Side-chain swaps in a nanobody against a Streptomyces ANTAR domain-containing protein

The target is an ANTAR domain-containing protein from Streptomyces.

Target sequence: MDDTLNGTRAGTAVHSVPARGRLLDRIGELQTEIGQLEEAIVSHAVIDQAIDVIISLGGLRPDQGFGVLREVSQHTNTKLRQVCEQIVGWVQGGELSDEVRSALGRALIAPRSS

Starting nanobody, numbered sequentially along its chain: AVQLQASGGGFVQPGGSLRLSCAASGFTFSDSGMGWFRQAPGKEREFVSYIVDILRFTYYADSVKGRFTISRDNSKNTVYLQMNSLRAEDTATYYCAKARGLAGVAAEGRYDYWGQGTQVTVSS

The two are predicted to dock like this:
Amino acid sequence: MDDTLNGTRAGTAVHSVPARGRLLDRIGELQTEIGQLEEAIVSHAVIDQAIDVIISLGGLRPDQGFGVLREVSQHTNTKLRQVCEQIVGWVQGGELSDEVRSALGRALIAPRSS
Amino acid sequence: AVQLQASGGGFVQPGGSLRLSCAASGFTFSDSGMGWFRQAPGKEREFVSYIVDILRFTYYADSVKGRFTISRDNSKNTVYLQMNSLRAEDTATYYCAKARGLAGVAAEGRYDYWGQGTQVTVSS
């Protein structure tokens, strides 16, 4: 806790020590929340990019494209973000794993109602 | 103009084999998904098989799985359907078609161009 091991000479201000400790705890909580929100934003961006790939290739609406990606994730037991990263990487010249490729092909076979 | 020409149909005994061809022109063949459908008299047109190269993916209706093989030769702009172990119920006009996109390709409404068809008749 104390950054000032040797030099703390501040007197006991009425609000300084316990209020400062609570403030530092709150800053840490907010920093954690900001990090979690930033991860969610990055996650949504790659998911949106993968949806755009799927709807362009499949001639689908965006909600149908998400349904394809979720189906691939479920059948491959692969996190949705990881499926989406593979798809975005694939259109940039990378490869799909054999599991994702096969699941994607099968997910695109049946017509989608919504 | 997009053109699809199916050929290779004919008469064959049960248990026999035929190979259908579908020559394509007027579009970028290697980018397109291709399907085979068939229609018996008095019945709805039904999905048979599908191939798309960018996913290295083929798919078959349950009724033909294990007996039919779809393939393509991009150097000849041709898709093939090898039909083995033919049965009387395989008698139909077979159509090749070009898919509009990659999704819903078991449904005939997802195909924007169709060949004229080739007759396959399986009888004793």

Every structure and outcome here is a computed view of the interface, not a laboratory measurement.

1. Where does the binder swap A103->G stand relative to the starting design? Result: Far behind in predicted binding. The binder's A103, in the CDR3 loop, rests against target G58 and L60, and with glycine there is no reliable bound structure. Removing the methyl group probably costs packing and may make the loop too flexible. Alanine stays.

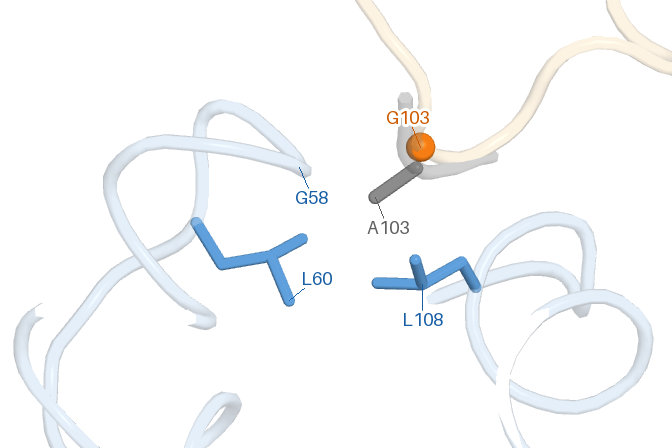
A103->G near target G58, L60 and L108, with the old side chain gray, the new orange and the target's residues blue. In every panel, a dashed line is a polar contact in that particular model; some don't hold up in repeat predictions, and the text doesn't count them.

2. How does the R56->E + A106->L design bind compared with the starting design? Result: It is predicted to bind more tightly and becomes the best design so far. In CDR2, binder R56 puts a positive charge beside target R101, whereas glutamate forms a salt bridge with it. In CDR3, leucine keeps alanine's contact with target I109, although binder positions 105 and 106 lose their backbone hydrogen bonds to that residue. Binder Y50 now reaches target I109, and binder A103 reaches target L108. Charge pairing or better hydrophobic packing could explain the gain, but the swaps arrive together, so neither gets the credit alone.

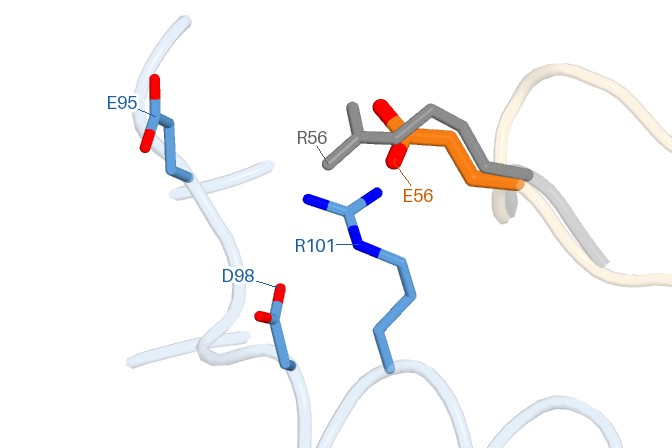
R56->E with target E95, D98 and R101.

3. Does A103->K + R110->L raise, lower or preserve binding? Result: It lowers predicted binding sharply, and both swaps are dropped. In the best design so far, binder A103 nestles among target G58, L60 and L108, while binder R110 hydrogen-bonds to the backbone of target G58. The new design cannot be placed with confidence. A lysine charge in greasy surroundings is a plausible cause, though the loss of arginine may contribute.

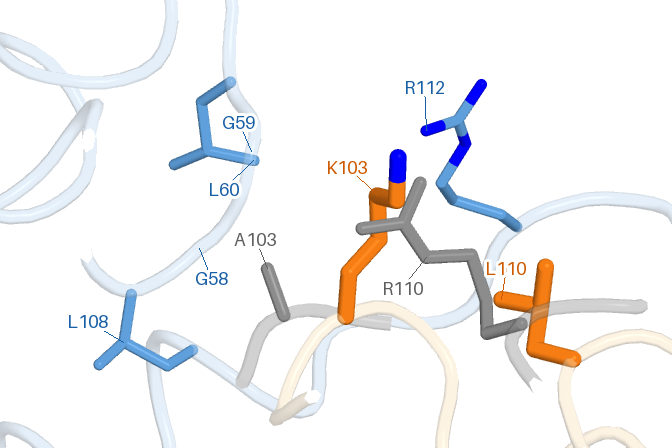
A103->K + R110->L with target G58, G59, L60, L108 and R112.

4. Where does E56->T + Y59->N stand relative to the best design so far? Result: Far behind, by prediction. These CDR2 swaps remove the acid that pairs with target R101 and the ring that lies against target I109, and no dependable binding arrangement emerges. Small, polar asparagine may cover isoleucine poorly, but its effect cannot be separated from that of threonine.

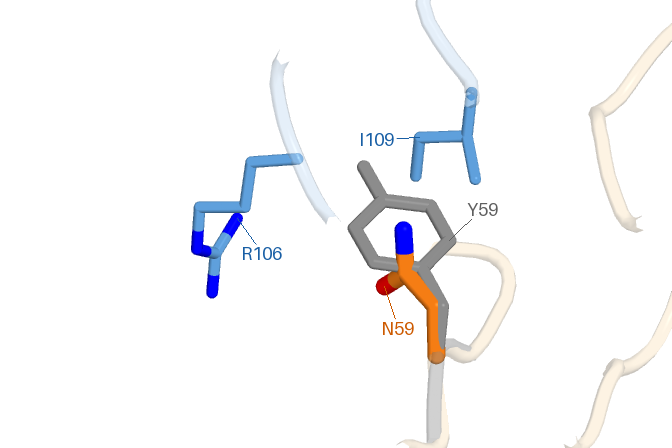
Y59->N near target R106 and I109, with the variant laid onto the earlier design's pose.

5. How does E56->D + V105->F bind compared with the best design so far? Result: It is expected to bind much more weakly. The shorter aspartate only grazes target R101, and the salt bridge goes. Phenylalanine in CDR3 meets target I109 as valine does, but binder Y50 and F57 both lose their hold on that residue. The larger ring may crowd its neighbors away, although neither swap is tested alone.

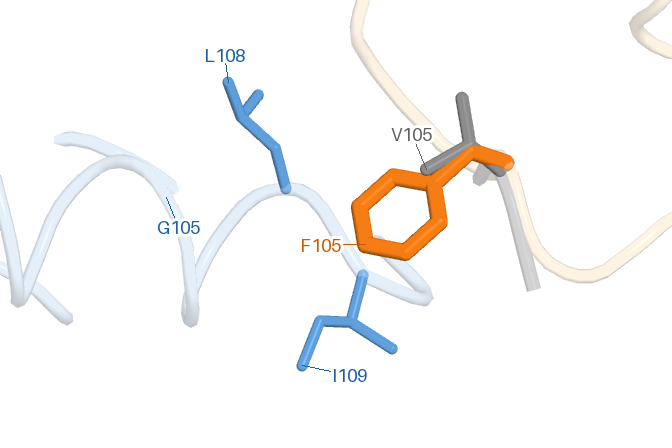
V105->F with target G105, L108 and I109.

6. Does Y50->M raise, lower or preserve binding? Result: It lowers modelled binding greatly. Binder Y50, in CDR2, leans on target I109, and the methionine design has no trustworthy placement on the target. Since methionine is also hydrophobic, the loss suggests that tyrosine's rigid ring or its hydroxyl matters here. Tyrosine stays.

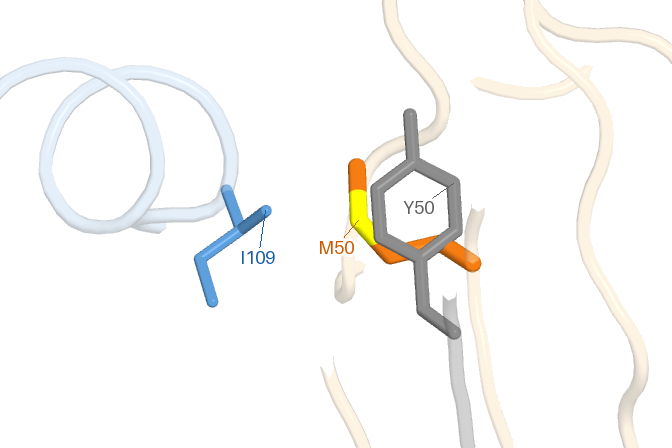
Y50->M beside target I109.

7. Is G104->S ahead of, behind or level with the best design so far? Result: Behind it in predicted binding. At this CDR3 position, glycine and serine make the same backbone hydrogen bond to target L108. The added hydroxyl group finds no new partner, and the contacts do not explain the decline.

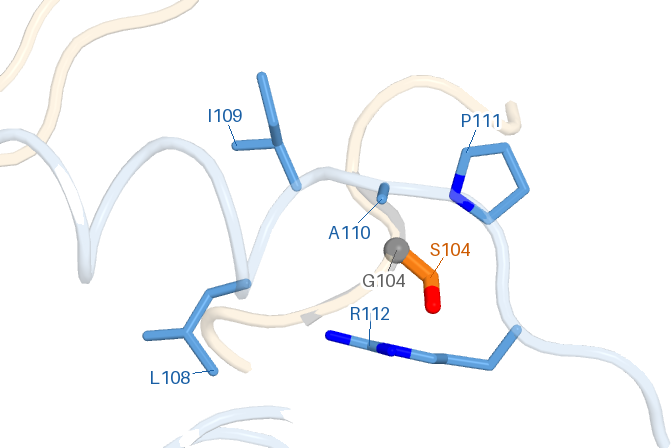
G104->S with target L108, I109, A110, P111 and R112.

8. How does L106->Y bind compared with the best design so far? Result: More weakly, according to the prediction. Tyrosine takes over leucine's contact with target I109, but binder Y50 loses its own. As in design 5, a new aromatic ring in CDR3 may disturb the way other binder side chains gather around this isoleucine. Leucine is kept.

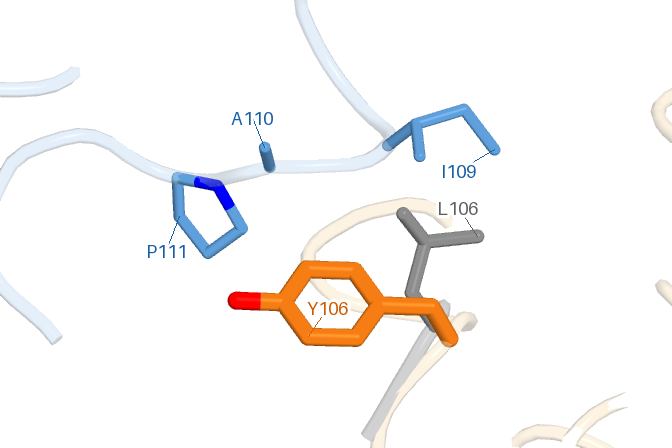
L106->Y with target I109, A110 and P111.

9. Does G104->Q raise, lower or preserve binding? Result: It raises predicted binding, and the swap is carried forward. Glutamine retains glycine's backbone hydrogen bond to target L108 and adds packing against target L60 and R112, while binder L106 slips out of contact with target I109. Given the result with serine, reach is the likely advantage: glutamine is long enough to lie along these neighbors, with a polar tip that tolerates water.

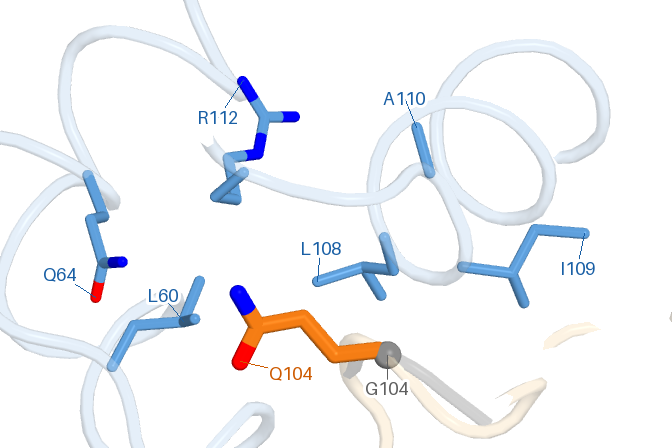
G104->Q with target L60, Q64, L108, I109 and R112.

10. Where does G101->Y stand relative to the best design so far? Result: Ahead in computed binding, so it becomes the best design so far. Binder G101, in CDR3, only brushes target L57 and G58. Tyrosine settles against both and extends to target G59. Glycines leave the target's backbone exposed at this helix end, which probably offers a good resting surface for a flat ring.

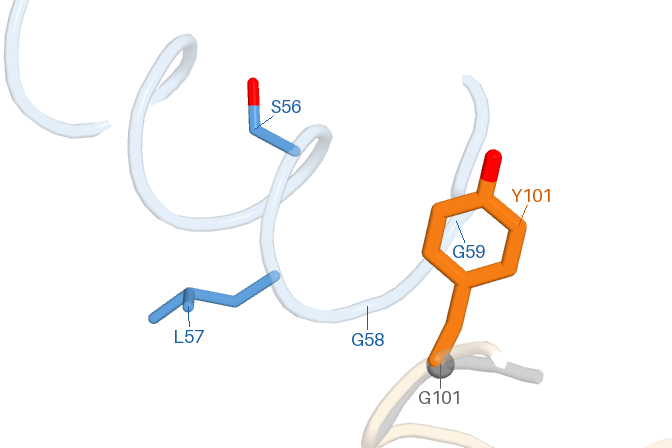
G101->Y with target S56, L57, G58 and G59.

11. How does E56->R bind compared with the best design so far? Result: About equally well, by prediction, so glutamate stays. The restored arginine again sits near the like charge of target R101, but it packs against that residue and forms a salt bridge with target D98. One ion pair may replace the other. This hints that A106->L matters in design 2, although the binder has since changed elsewhere.

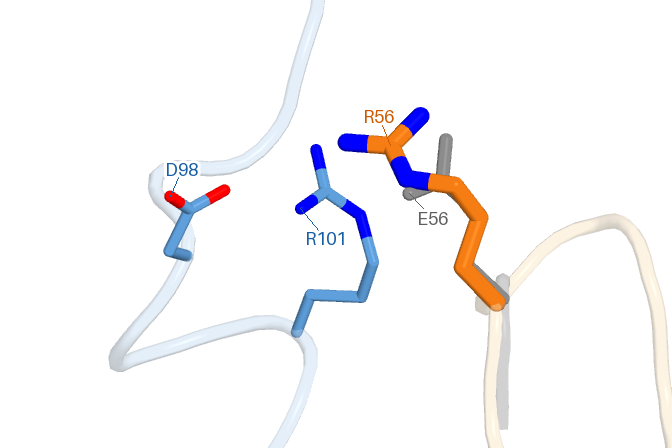
E56->R with target D98 and R101.

12. Does Y101->H raise, lower or preserve binding? Result: It roughly preserves predicted binding, and tyrosine is retained. Histidine gives up the contact with target L57 but still covers target G58 and G59. A smaller ring appears sufficient, suggesting that covering the glycines is the useful part of this position's job.

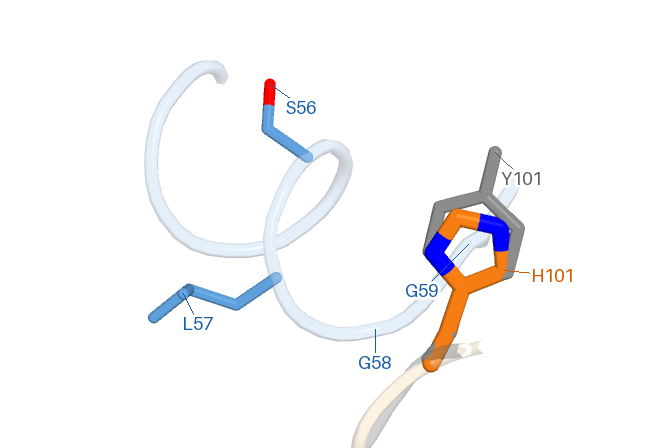
Y101->H with target S56, L57, G58 and G59.

13. Where does F57->W + A103->L stand relative to the best design so far? Result: Far behind in modelled binding. Binder F57, in CDR2, lies across target G105, R106 and I109, while binder A103 fits against target G58, L60 and L108. With both enlarged, the prediction settles on no convincing complex. Either the bulkier ring or the branched leucine might fit badly, and this pair does not reveal which.

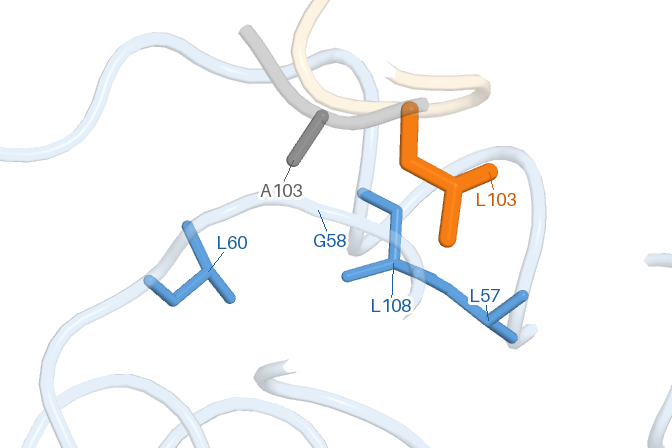
A103->L with target L57, G58, L60 and L108.

14. How does G109->D bind compared with the best design so far? Result: It is predicted to bind much the same, and the swap is not kept. Neither glycine nor aspartate at this CDR3 position makes lasting contact with the target, so the added charge presumably has little to attract or repel.

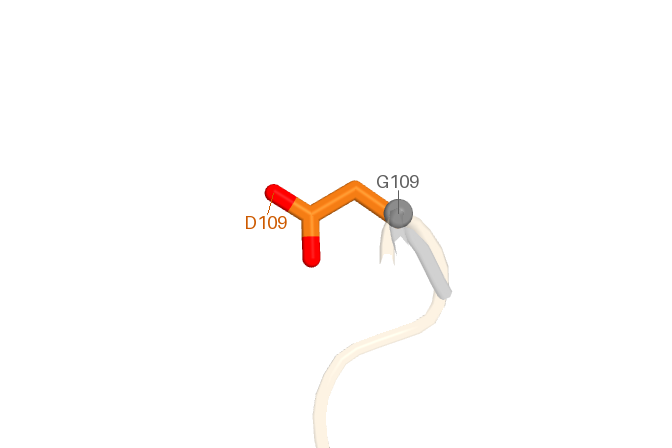
G109->D, with no target residue close enough to be drawn.

15. Does A103->W raise, lower or preserve binding? Result: It approximately preserves computed binding, so alanine stays. Tryptophan keeps contact with target G58 and L108, trades target L60 for G105 and I109, and hydrogen-bonds to the backbone of target L57. Elsewhere, binder I54 gains contact with target L57, binder L55 meets target R101, and binder Q104 adds a hydrogen bond to the backbone of target L108. In exchange, binder E56 loses its salt bridge and binder Y101 leaves target L57 and G58. Gains and losses seem to cancel, and size at position 103 cannot by itself explain designs 3 and 13.

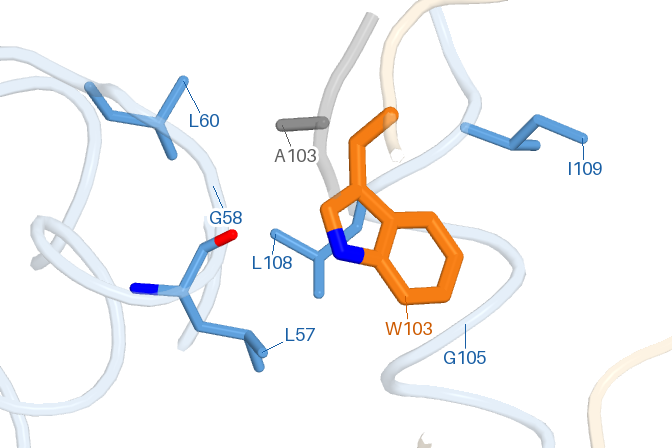
A103->W with target L57, G58, L60, G105, L108 and I109.

16. Where does R110->N stand relative to the best design so far? Result: About level in predicted binding, and arginine remains. The shorter asparagine in CDR3 loses the hydrogen bond to the backbone of target G58, while binder Q104 gains one to the backbone of target R112. Either the new bond compensates or the old one contributes little.

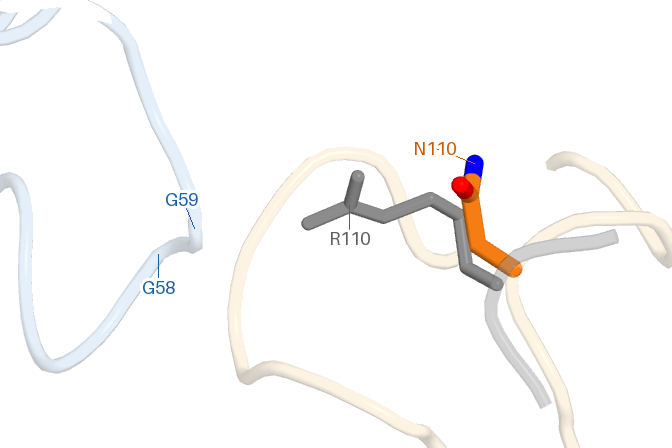
R110->N with target G58 and G59.

17. How does E56->Y bind compared with the best design so far? Result: It is expected to bind about as tightly, so glutamate stays. Tyrosine lies against target R101 without a salt bridge, and binder L55 also comes into contact with that arginine. Together with design 11, this suggests that a side chain long enough to pack there matters more than a negative charge.

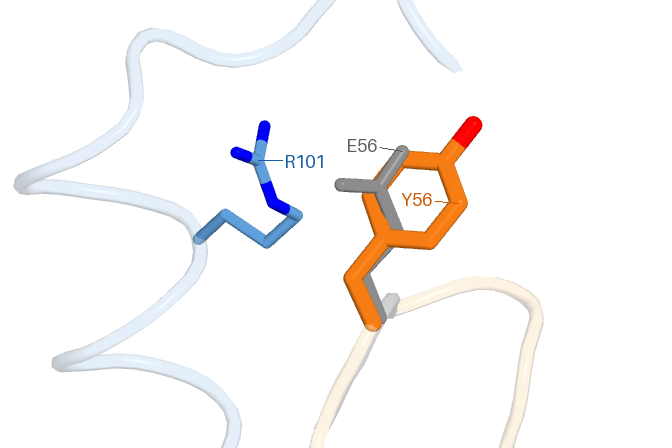
E56->Y beside target R101.

The best design overall is design 10, which carries R56->E + G101->Y + G104->Q + A106->L. It is predicted to bind far better than the start, with a confidently modelled interface.

Final sequence: AVQLQASGGGFVQPGGSLRLSCAASGFTFSDSGMGWFRQAPGKEREFVSYIVDILEFTYYADSVKGRFTISRDNSKNTVYLQMNSLRAEDTATYYCAKARYLAQVLAEGRYDYWGQGTQVTVSS

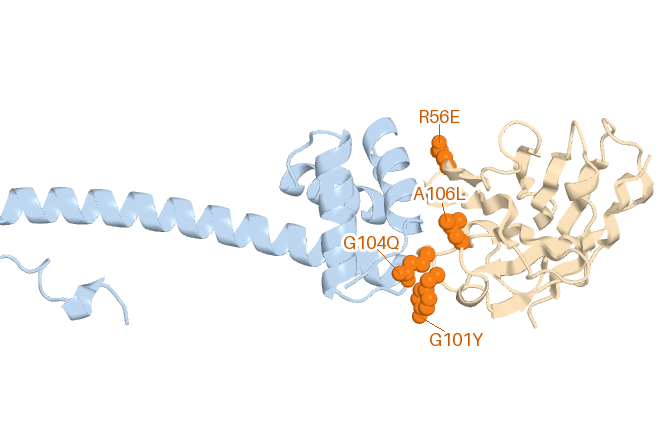
The whole final complex, with the target pale blue, the binder pale orange and the side chains that differ from the start as orange spheres.

What does this target want from a binder? The predictions favor hydrophobic cover around target I109, supplied by binder Y50, F57, Y59 and V105, with leucine preferred over tyrosine at nearby position 106. Binder I54 and L55 rest on target W90, and binder L102 pairs its backbone with target L57, though these positions are never varied.

The clearest predicted gains come from giving CDR3 glycines side chains that reach the target: a ring at binder position 101 over target G58 and G59, and glutamine at 104 against target L60 and R112. Binder position 103 accepts alanine or tryptophan, position 56 accepts glutamate, arginine or tyrosine, and positions 109 and 110 tolerate the single swaps tried.

The predictions argue against glycine at binder position 103, serine at 104, methionine at 50, and new rings that appear to displace binder Y50 from target I109. The paired swaps that fare badly also warrant caution, although the blame within each pair remains unresolved.